Substitutions in a minibinder against a ShlB/FhaC/HecB family protein

The target is a ShlB/FhaC/HecB family hemolysin secretion/activation protein from Neisseriaceae: MQPETDVRLDSGQVNETVNQPVGNDDSQPCFAINEVVLEGEHHQKFQFALKRALHETGFQAGKCLNAGDINRIMTVAQNAVIGRGFTTTRILAAPQDLNSGKLVLTVLAGYLKNIEIDVSQKDETHADRIAAFQNEFPTRSDGILNLRDLEQGLENLKRIPTAGADIQIVPVDGVPNQSTVLVKWQQRLLP

The starting binder has 65 residues: DSEVKRELFKALIKGSHAMNNIIFAMSLAKAKGSTRKEVINSIKEVIKMLGEIKQMLKDIIKLLQ

Modelled complex:
């Protein structure tokens, strides 16, 4: 699988008429929107996604947005967040009244609770290697899960000859915005 | 495995769209110039979207069996 490609999903999104600017279909009910804002914890870090969404959809203050237009703006923003490696961070719209002329989007940051390492071969030197792995595995100071950081940690593991490693992101039960990363580490013993 | 993840992502996006359409319908119901027919039609669109999501999830289960 190719995480090296810019994370261009080959059409996993709703793609019917995505090339038209928003606010151009006057055959459907719409709301005049003067401002789109991004709020929520850590929203400043994700303003790039809002800016990209407004630019790519052609949004301008005063455009009359129908439901499809709003969905396009949010999808582009969500994809931009994922494209920078924030795979568990969500861009959502909370209940609101669009008659206000304001579209409010909310960041729900996806946090990393912990990284669990499962090593297939356990001996005394195994503990030393686990400690070295934990020191090499990057984490963000803000606690937000980023897949690029996890992939960098996996790349560091693969520098050990014949090592195999795999990662799995698992939601924490009862804490919807936290995930545990499971790393399965396999090291072939040198003959 | 990657197909399941891709299909789940499509379902997630469709779910987000359905939620946005509920917000849109609520706003339309409050709008001064809206008609009852317009509100009913927007609710029907949400019902249609929920049906599509249900079918997408059933199809994903088949991929896992």
């Amino acid at each position: 699988m190719q995480p090296e490609t810019d994370v261009r999903l080959d059409s996993g999104q709703v793609n019917e008429t995505v090339n038209q600017p928003v606010g151009n279909d006057d055959s459907q009910p719409c709301f005049a929107i003067n401002e789109v804002v991004l709020e929520g914890e850590h929203h400043q870090k994700f303003q790039f996604a809002l800016k990209r969404a407004l630019h790519e959809t052609g949004f301008q203050a005063g455009k009359c947005l129908n439901a499809g237009d709003i969905n396009r703006i949010m999808t582009v923003a969500q994809n931009a967040v994922i494209g920078r490696g924030f795979t568990t961070t969500r861009i959502l719209a909370a209940p609101q009244d669009l008659n206000s002329g304001k579209l409010v989007l909310t960041v729900l940051a996806g946090y990393l609770k912990n990284i669990e390492i499962d090593v297939s071969q356990k001996d005394e030197t195994h503990a030393d290697r686990i400690a070295a792995f934990q020191n090499e595995f990057p984490t963000r100071s803000d606690g937000i899960l980023n897949l690029r950081d996890l992939e960098q940690g996996l790349e560091n593991l693969k520098r050990i000859p014949t090592a195999g490693a795999d990662i799995q992101i698992v939601p924490v039960d009862g804490v919807p915005n936290q995930s545990t990363v499971l790393v399965k580490w396999q090291q072939r013993l040198l003959p | 495995d990657s197909e399941v993840k891709r299909e789940l992502f499509k379902a997630l996006i469709k779910g987000s769209h359905a939620m946005n359409n509920i917000i849109f319908a609520m706003s339309l119901a409050k709008a001064k110039g809206s008609t009852r027919k317009e509100v009913i039609n927007s609710i029907k669109e949400v019902i249609k979207m929920l049906g599509e999501i249900k079918q997408m999830l059933k199809d994903i289960i088949k991929l896992l069996q």

The binder's first helix lies across target helix residues (N71, M74), strand residues (F31, R90) and loop residues (P29, A93 to N99). All structures and outcomes here are predicted by computer rather than measured. Substitutions are always in the binder, and the residues they touch belong to the target. Each trial modifies the parent, the best design so far, which only a better variant replaces.

1. Problem: S16D replaces a serine with no steady target contact. Can this variant out-bind the parent in prediction? Solution: Yes, by far, and it becomes the parent. D16 forms a salt bridge with target R90 and rests against L92. Pairing opposite charges probably drives the gain here.

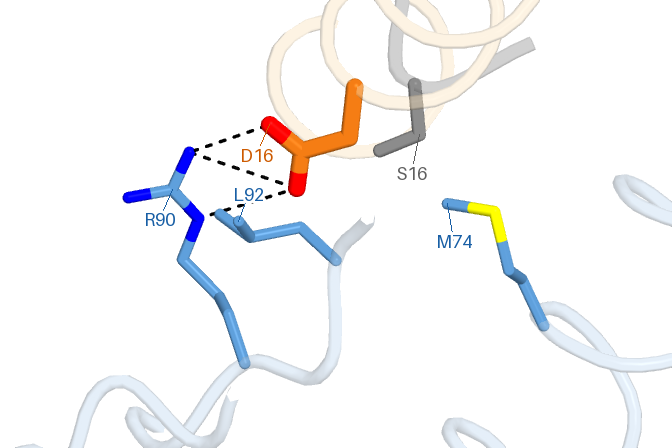
S16D near target M74, R90 and L92, with the old side chain gray, the new one orange and target residues blue. The close-ups each come from a single predicted structure, whose polar contacts are dashed; the description keeps to bonds found in a majority of the models.

2. Problem: K5F, L12Q, K30H and A31R come together. K5 grazes target I169, L12 lies against R90, K30 pairs with D97, and loop residue A31 brushes F31 and N99. Is this a stronger predicted binder? Solution: No, it is weaker. F5 gains packing and R31 hydrogen-bonds to the target C30 backbone, but H30 loses the salt bridge, which may outweigh both.

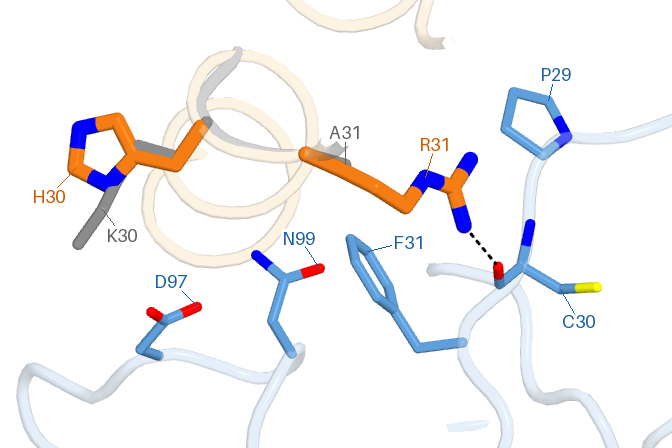
A31R and K30H near target C30, F31, D97 and N99.

3. Problem: Take R6Y, F9S, N20Y and I23G. R6 has no steady partner, F9 touches target R90, N20 hydrogen-bonds to N71, and I23 covers A93 to Q96. Is the variant worth pursuing for binding? Solution: No, it is predicted to bind far worse and cannot be placed reliably. Lost packing, crowding at position 20 or a helix-loosening glycine could each contribute.

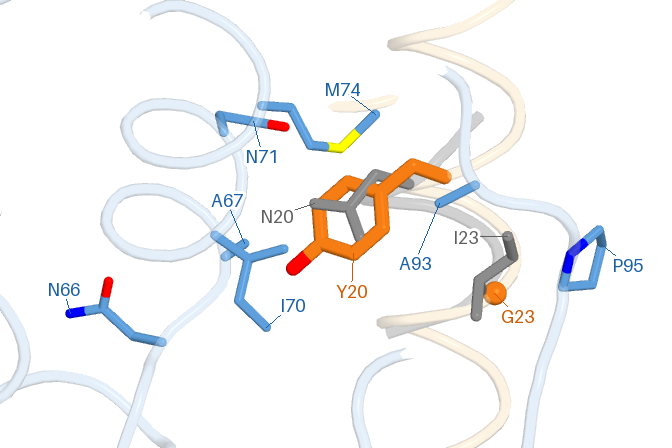
N20Y and I23G with target N71, M74, A93 and P95.

4. Problem: I13P and E38K alter an isoleucine against target Q78 and a second-helix glutamate against P29. Can the pair beat the parent's predicted binding? Solution: No, it falls short. P13 has no steady contact and K38 only skims P29. Proline lacks a backbone NH and may disrupt the helix, though its effect is not isolated.

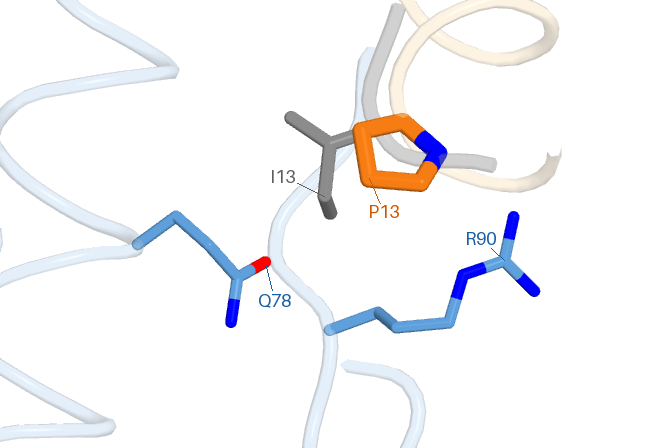
I13P near target Q78 and R90.

5. Problem: N21F replaces an asparagine hydrogen-bonded to target N71. Is stronger binding predicted? Solution: No, weaker. F21 lies against target A67 and N71, but its ring cannot make that hydrogen bond, and the packing apparently fails to compensate.

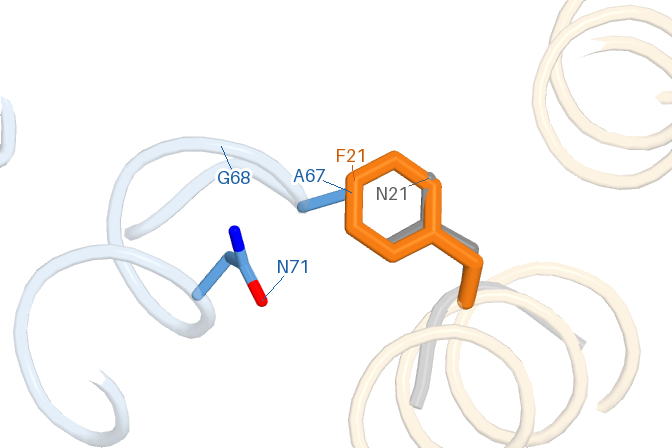
N21F near target A67, G68 and N71.

6. Problem: Consider D16Y, H17Y, F24M and L28Y. D16 pairs with target R90, H17 hydrogen-bonds to T75, and F24 and L28 cover the patch around P29 and F31. Is this worth pursuing? Solution: No, predicted binding is far worse, with no dependable bound arrangement. Three bulky tyrosines and the loss of the F24 ring may disturb too much at once.

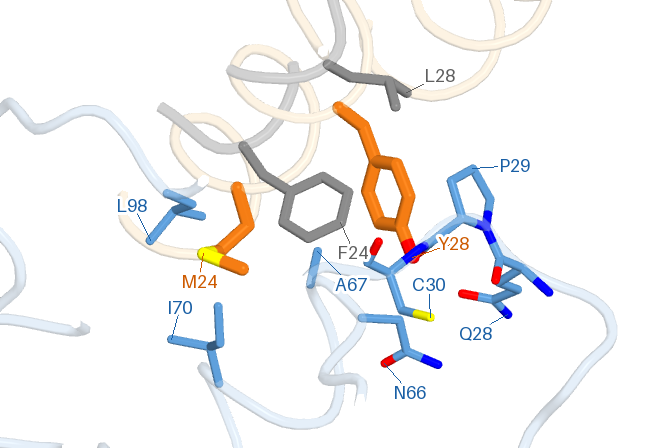
F24M and L28Y, laid onto the parent's pose, near target P29, A67, I70 and L98.

7. Problem: K5Y and A31K change residues that only brush the target, K5 at I169 and V170, A31 at F31 and N99. Can this variant out-bind the parent? Solution: Yes, it is predicted to, and both substitutions carry forward. Y5 settles against target I169 and P171, while K31 meets F31 and hydrogen-bonds to the C30 backbone. Either may help secure its end of the interface.

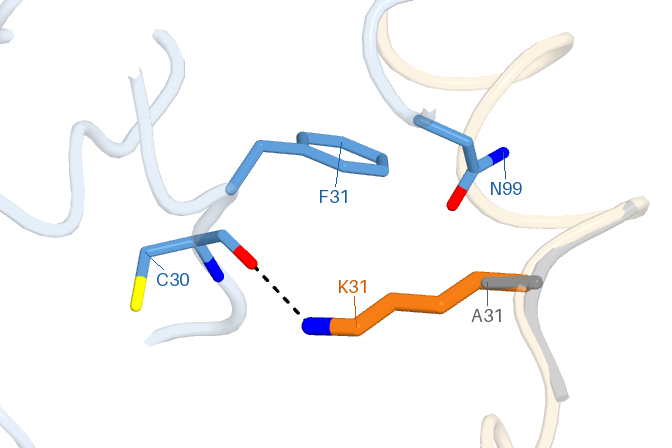
A31K near target C30, F31 and N99.

8. Problem: I23F and F24Y enlarge two neighbours. I23 covers target A93 to Q96, and F24 sits among P29, F31, N66, A67, I70 and L98. Is the modelled binding stronger? Solution: No, weaker. Y24 hydrogen-bonds to the target P29 backbone, but F23 loses Q96 and binder H17 loses its bond to T75. The added bulk may unsettle the helix's fit.

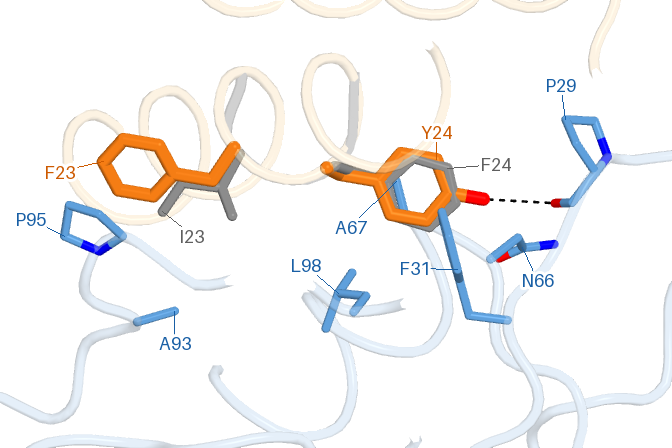
F24Y and I23F near target P29, F31, A93 and P95.

9. Problem: F9I and S27V introduce branched side chains. F9 touches target T88 and R90, while S27 nestles against F31 and hydrogen-bonds to the L98 backbone. Is the pair worth pursuing? Solution: No, computed binding is far worse, and its placement is uncertain. Valine lacks the hydroxyl and may crowd the target loop, although F9I could share the blame.

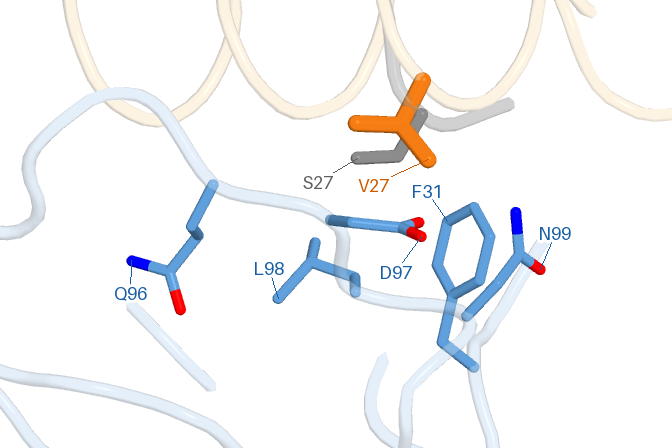
S27V with target F31, L98 and N99.

10. Problem: Now take L12F, D16E, S27A and E38A. L12 and D16 engage target R90, S27 hydrogen-bonds with L98 and N99, and E38 touches P29. Can this out-bind the parent? Solution: No, it is predicted to fall far short. E16 keeps the salt bridge but leaves target L92, F12 stays on R90, and A38 hardly reaches P29. A27 keeps its packing but loses both hydrogen bonds, a plausible part of the cost.

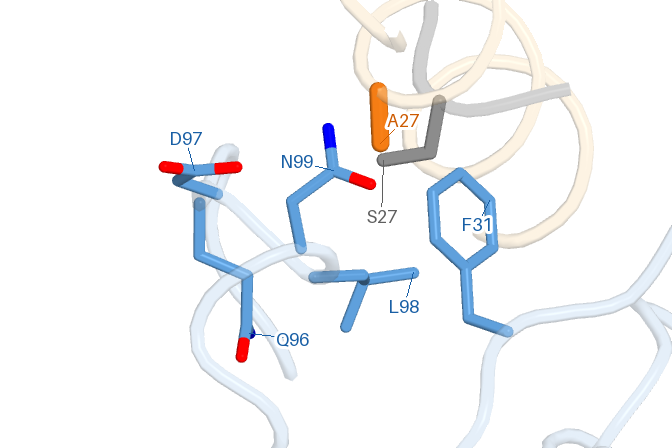
S27A near target F31, L98 and N99.

11. Problem: F9M, H17L, N20A and E38D are combined. F9 touches target T88 and R90, H17 hydrogen-bonds to T75, N20 to N71, and E38 meets P29. Is this a stronger predicted binder? Solution: Yes, stronger, and it becomes the parent. L17 and A20 both contact target M74, D38 keeps P29, and M9 only skims T87 and T88. Nonpolar side chains may suit the methionine well enough to offset the lost hydrogen bonds, but no substitution earns the credit alone.

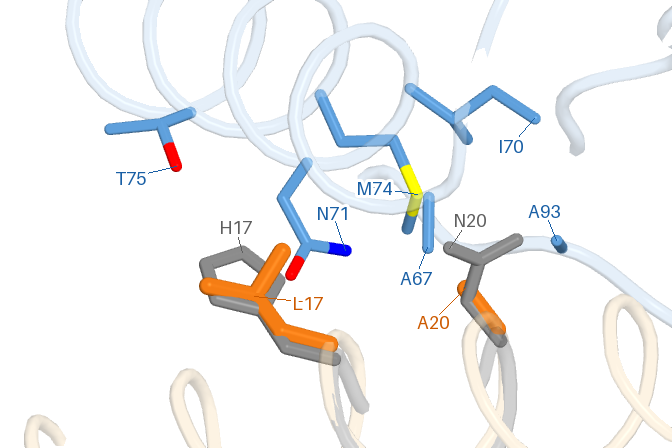
N20A and H17L near target N71, M74 and T75.

12. Problem: M9F restores a ring where methionine grazes target T87 and T88. Is it worth pursuing? Solution: Not for predicted binding, which is about unchanged, so M9 stays. F9 contacts target I82, T87, T88 and R90, suggesting that extra packing here adds little.

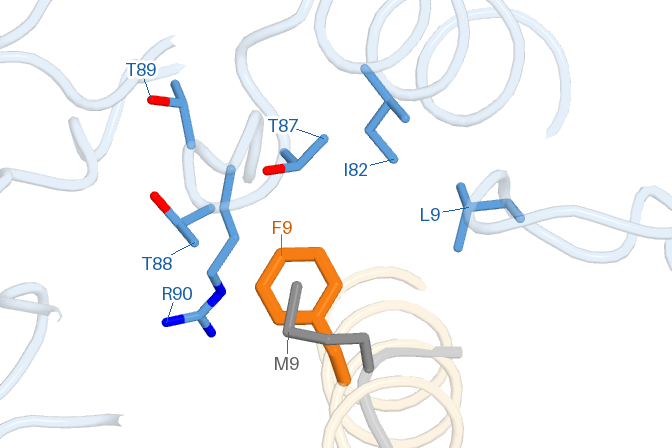
M9F near target I82, T87, T88 and R90.

13. Problem: K10I and K30R replace one lysine that brushes target L9 and another paired with D97. Can the variant out-bind the parent? Solution: No, the prediction is a tie. I10 merely grazes target V7, and R30 keeps the salt bridge, so either positive side chain seems to serve.

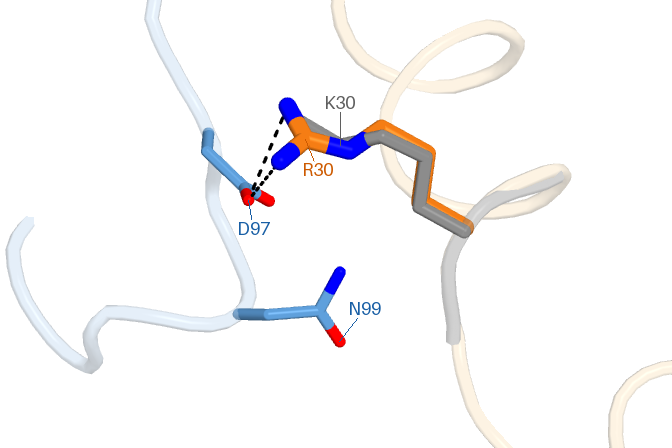
K30R near target D97 and N99.

14. Problem: M9Y, L12W, N21F and K31W all add rings. M9 skims target T87, L12 touches R90, N21 hydrogen-bonds to N71, and K31 to the C30 backbone. Is stronger binding expected? Solution: No, far weaker. Y9 bonds to the target T87 backbone and W12 stays on R90, but F21 and W31 forfeit their predecessors' hydrogen bonds. N21F, harmful alone in trial 5, probably contributes.

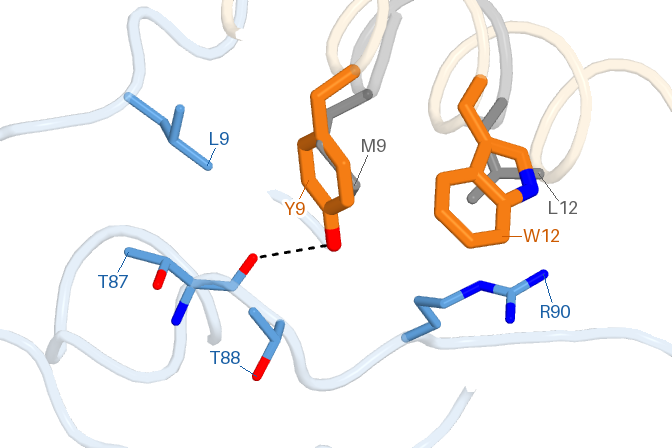
M9Y and L12W near target T87, T88 and R90.

15. Problem: Y5Q and M9Q replace a tyrosine against target I169 and P171 and a methionine skimming T87 and T88. Is this worth pursuing? Solution: Not for binding, which is computed to be about the same. Q5 keeps only faint contact, while Q9 hydrogen-bonds to the target T87 backbone. The effects may cancel, or both may be small.

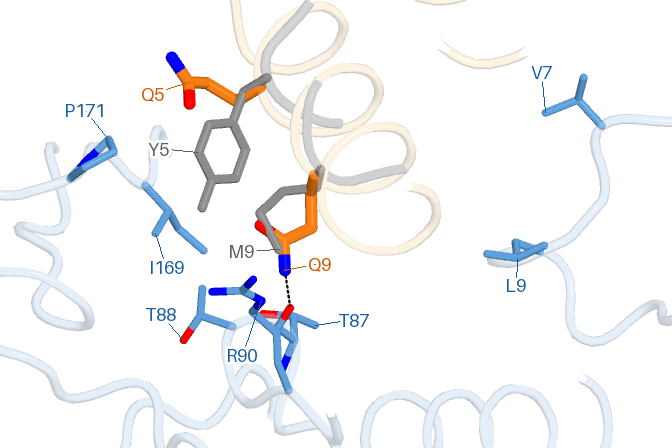
M9Q and Y5Q near target T87, T88, I169 and P171.

16. Problem: Consider S2K, I13N, S27F and K30N. S2 grazes target E4, I13 touches L9 and Q78, S27 bonds with L98 and N99, and K30 pairs with D97. Can this beat the parent's predicted binding? Solution: No, it falls far short. The binder shifts, F27 lacks the serine's hydrogen bonds, and N30 loses the salt bridge. A large ring at position 27 may push the helix aside.

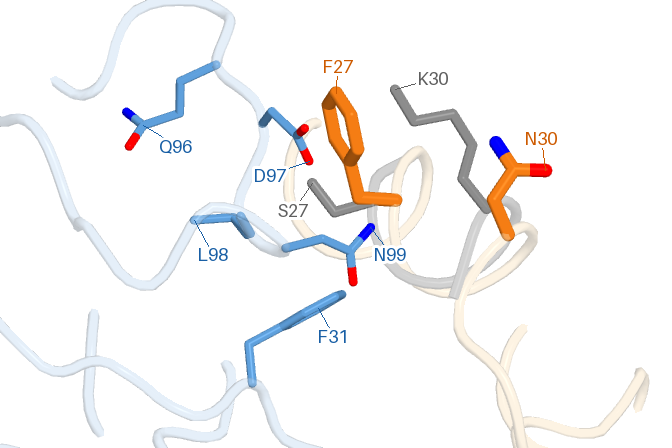
S27F and K30N near target F31, D97, L98 and N99.

17. Problem: L12K and D16G replace a leucine against target R90 and the aspartate paired with it. Is the predicted binding stronger? Solution: No, it is about the same. The salt bridge disappears and K12 brings a like charge near R90, yet the K12 backbone hydrogen-bonds to that arginine and binder I13 now touches it. These may compensate, but the contacts do not fully explain the tie.

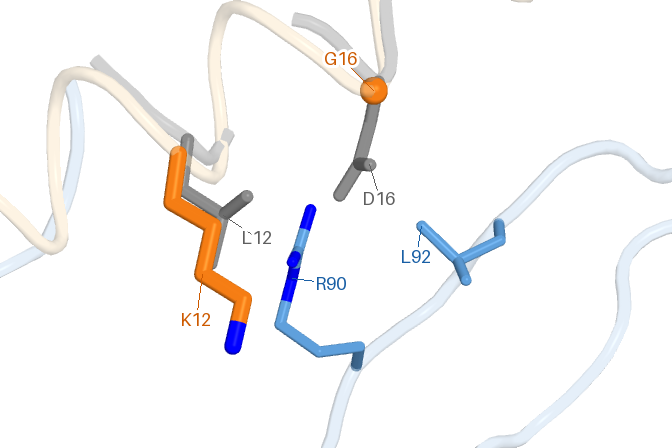
D16G and L12K near target R90 and L92.

18. Problem: F24Y adds a hydroxyl to the ring among target F31, N66, A67, I70 and L98. Is it worth pursuing? Solution: Not for modelled binding, which is essentially unchanged. Y24 gains a hydrogen bond to the target P29 backbone but loses I70. This points toward I23F as the liability in trial 8, although the parent there differs.

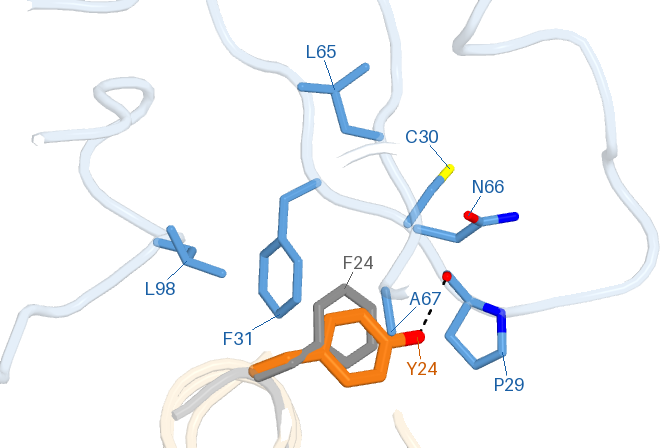
F24Y near target P29, F31, A67 and L98.

The best design comes from trial 11. It carries K5Y, F9M, S16D, H17L, N20A, A31K and E38D, and is predicted to bind far better than the start: DSEVYRELMKALIKGDLAMANIIFAMSLAKKKGSTRKDVINSIKEVIKMLGEIKQMLKDIIKLLQ

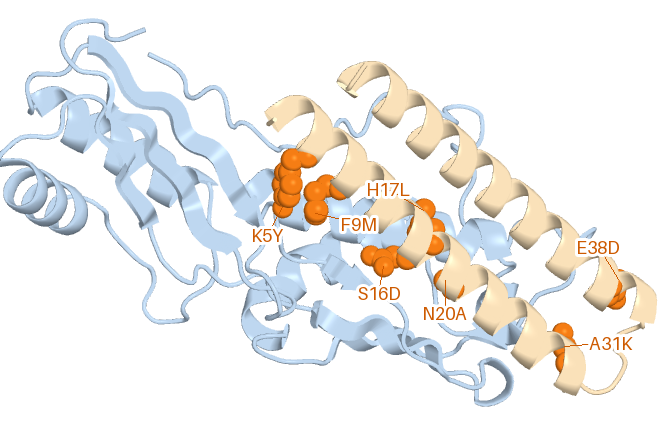
The final complex, with the target pale blue, the binder pale orange and side chains that differ from the start as orange spheres.

What does this target want? The predictions favor a helix with a largely nonpolar centre: isoleucine at binder position 23 against the target's A93 to Q96 loop, phenylalanine or tyrosine at 24 beside target F31, and, as part of a combined change, leucine at 17 and alanine at 20 against target M74.

Among polar contacts, they favor binder N21 facing target N71, a small serine at 27 bonding to target L98 and N99, and lysine or arginine at 30 opposite target D97. Aspartate at 16, facing target R90, gives the clearest single gain, though glycine is tolerated alongside L12K. At the edges, binder Y5 and K31 help as a pair, while position 9 accepts several side chains.

The predictions disfavor phenylalanine at 21. With less certainty, because the evidence comes from combined substitutions, they also argue against proline at 13, glycine or phenylalanine at 23, losing the positive charge at 30, and replacing S27.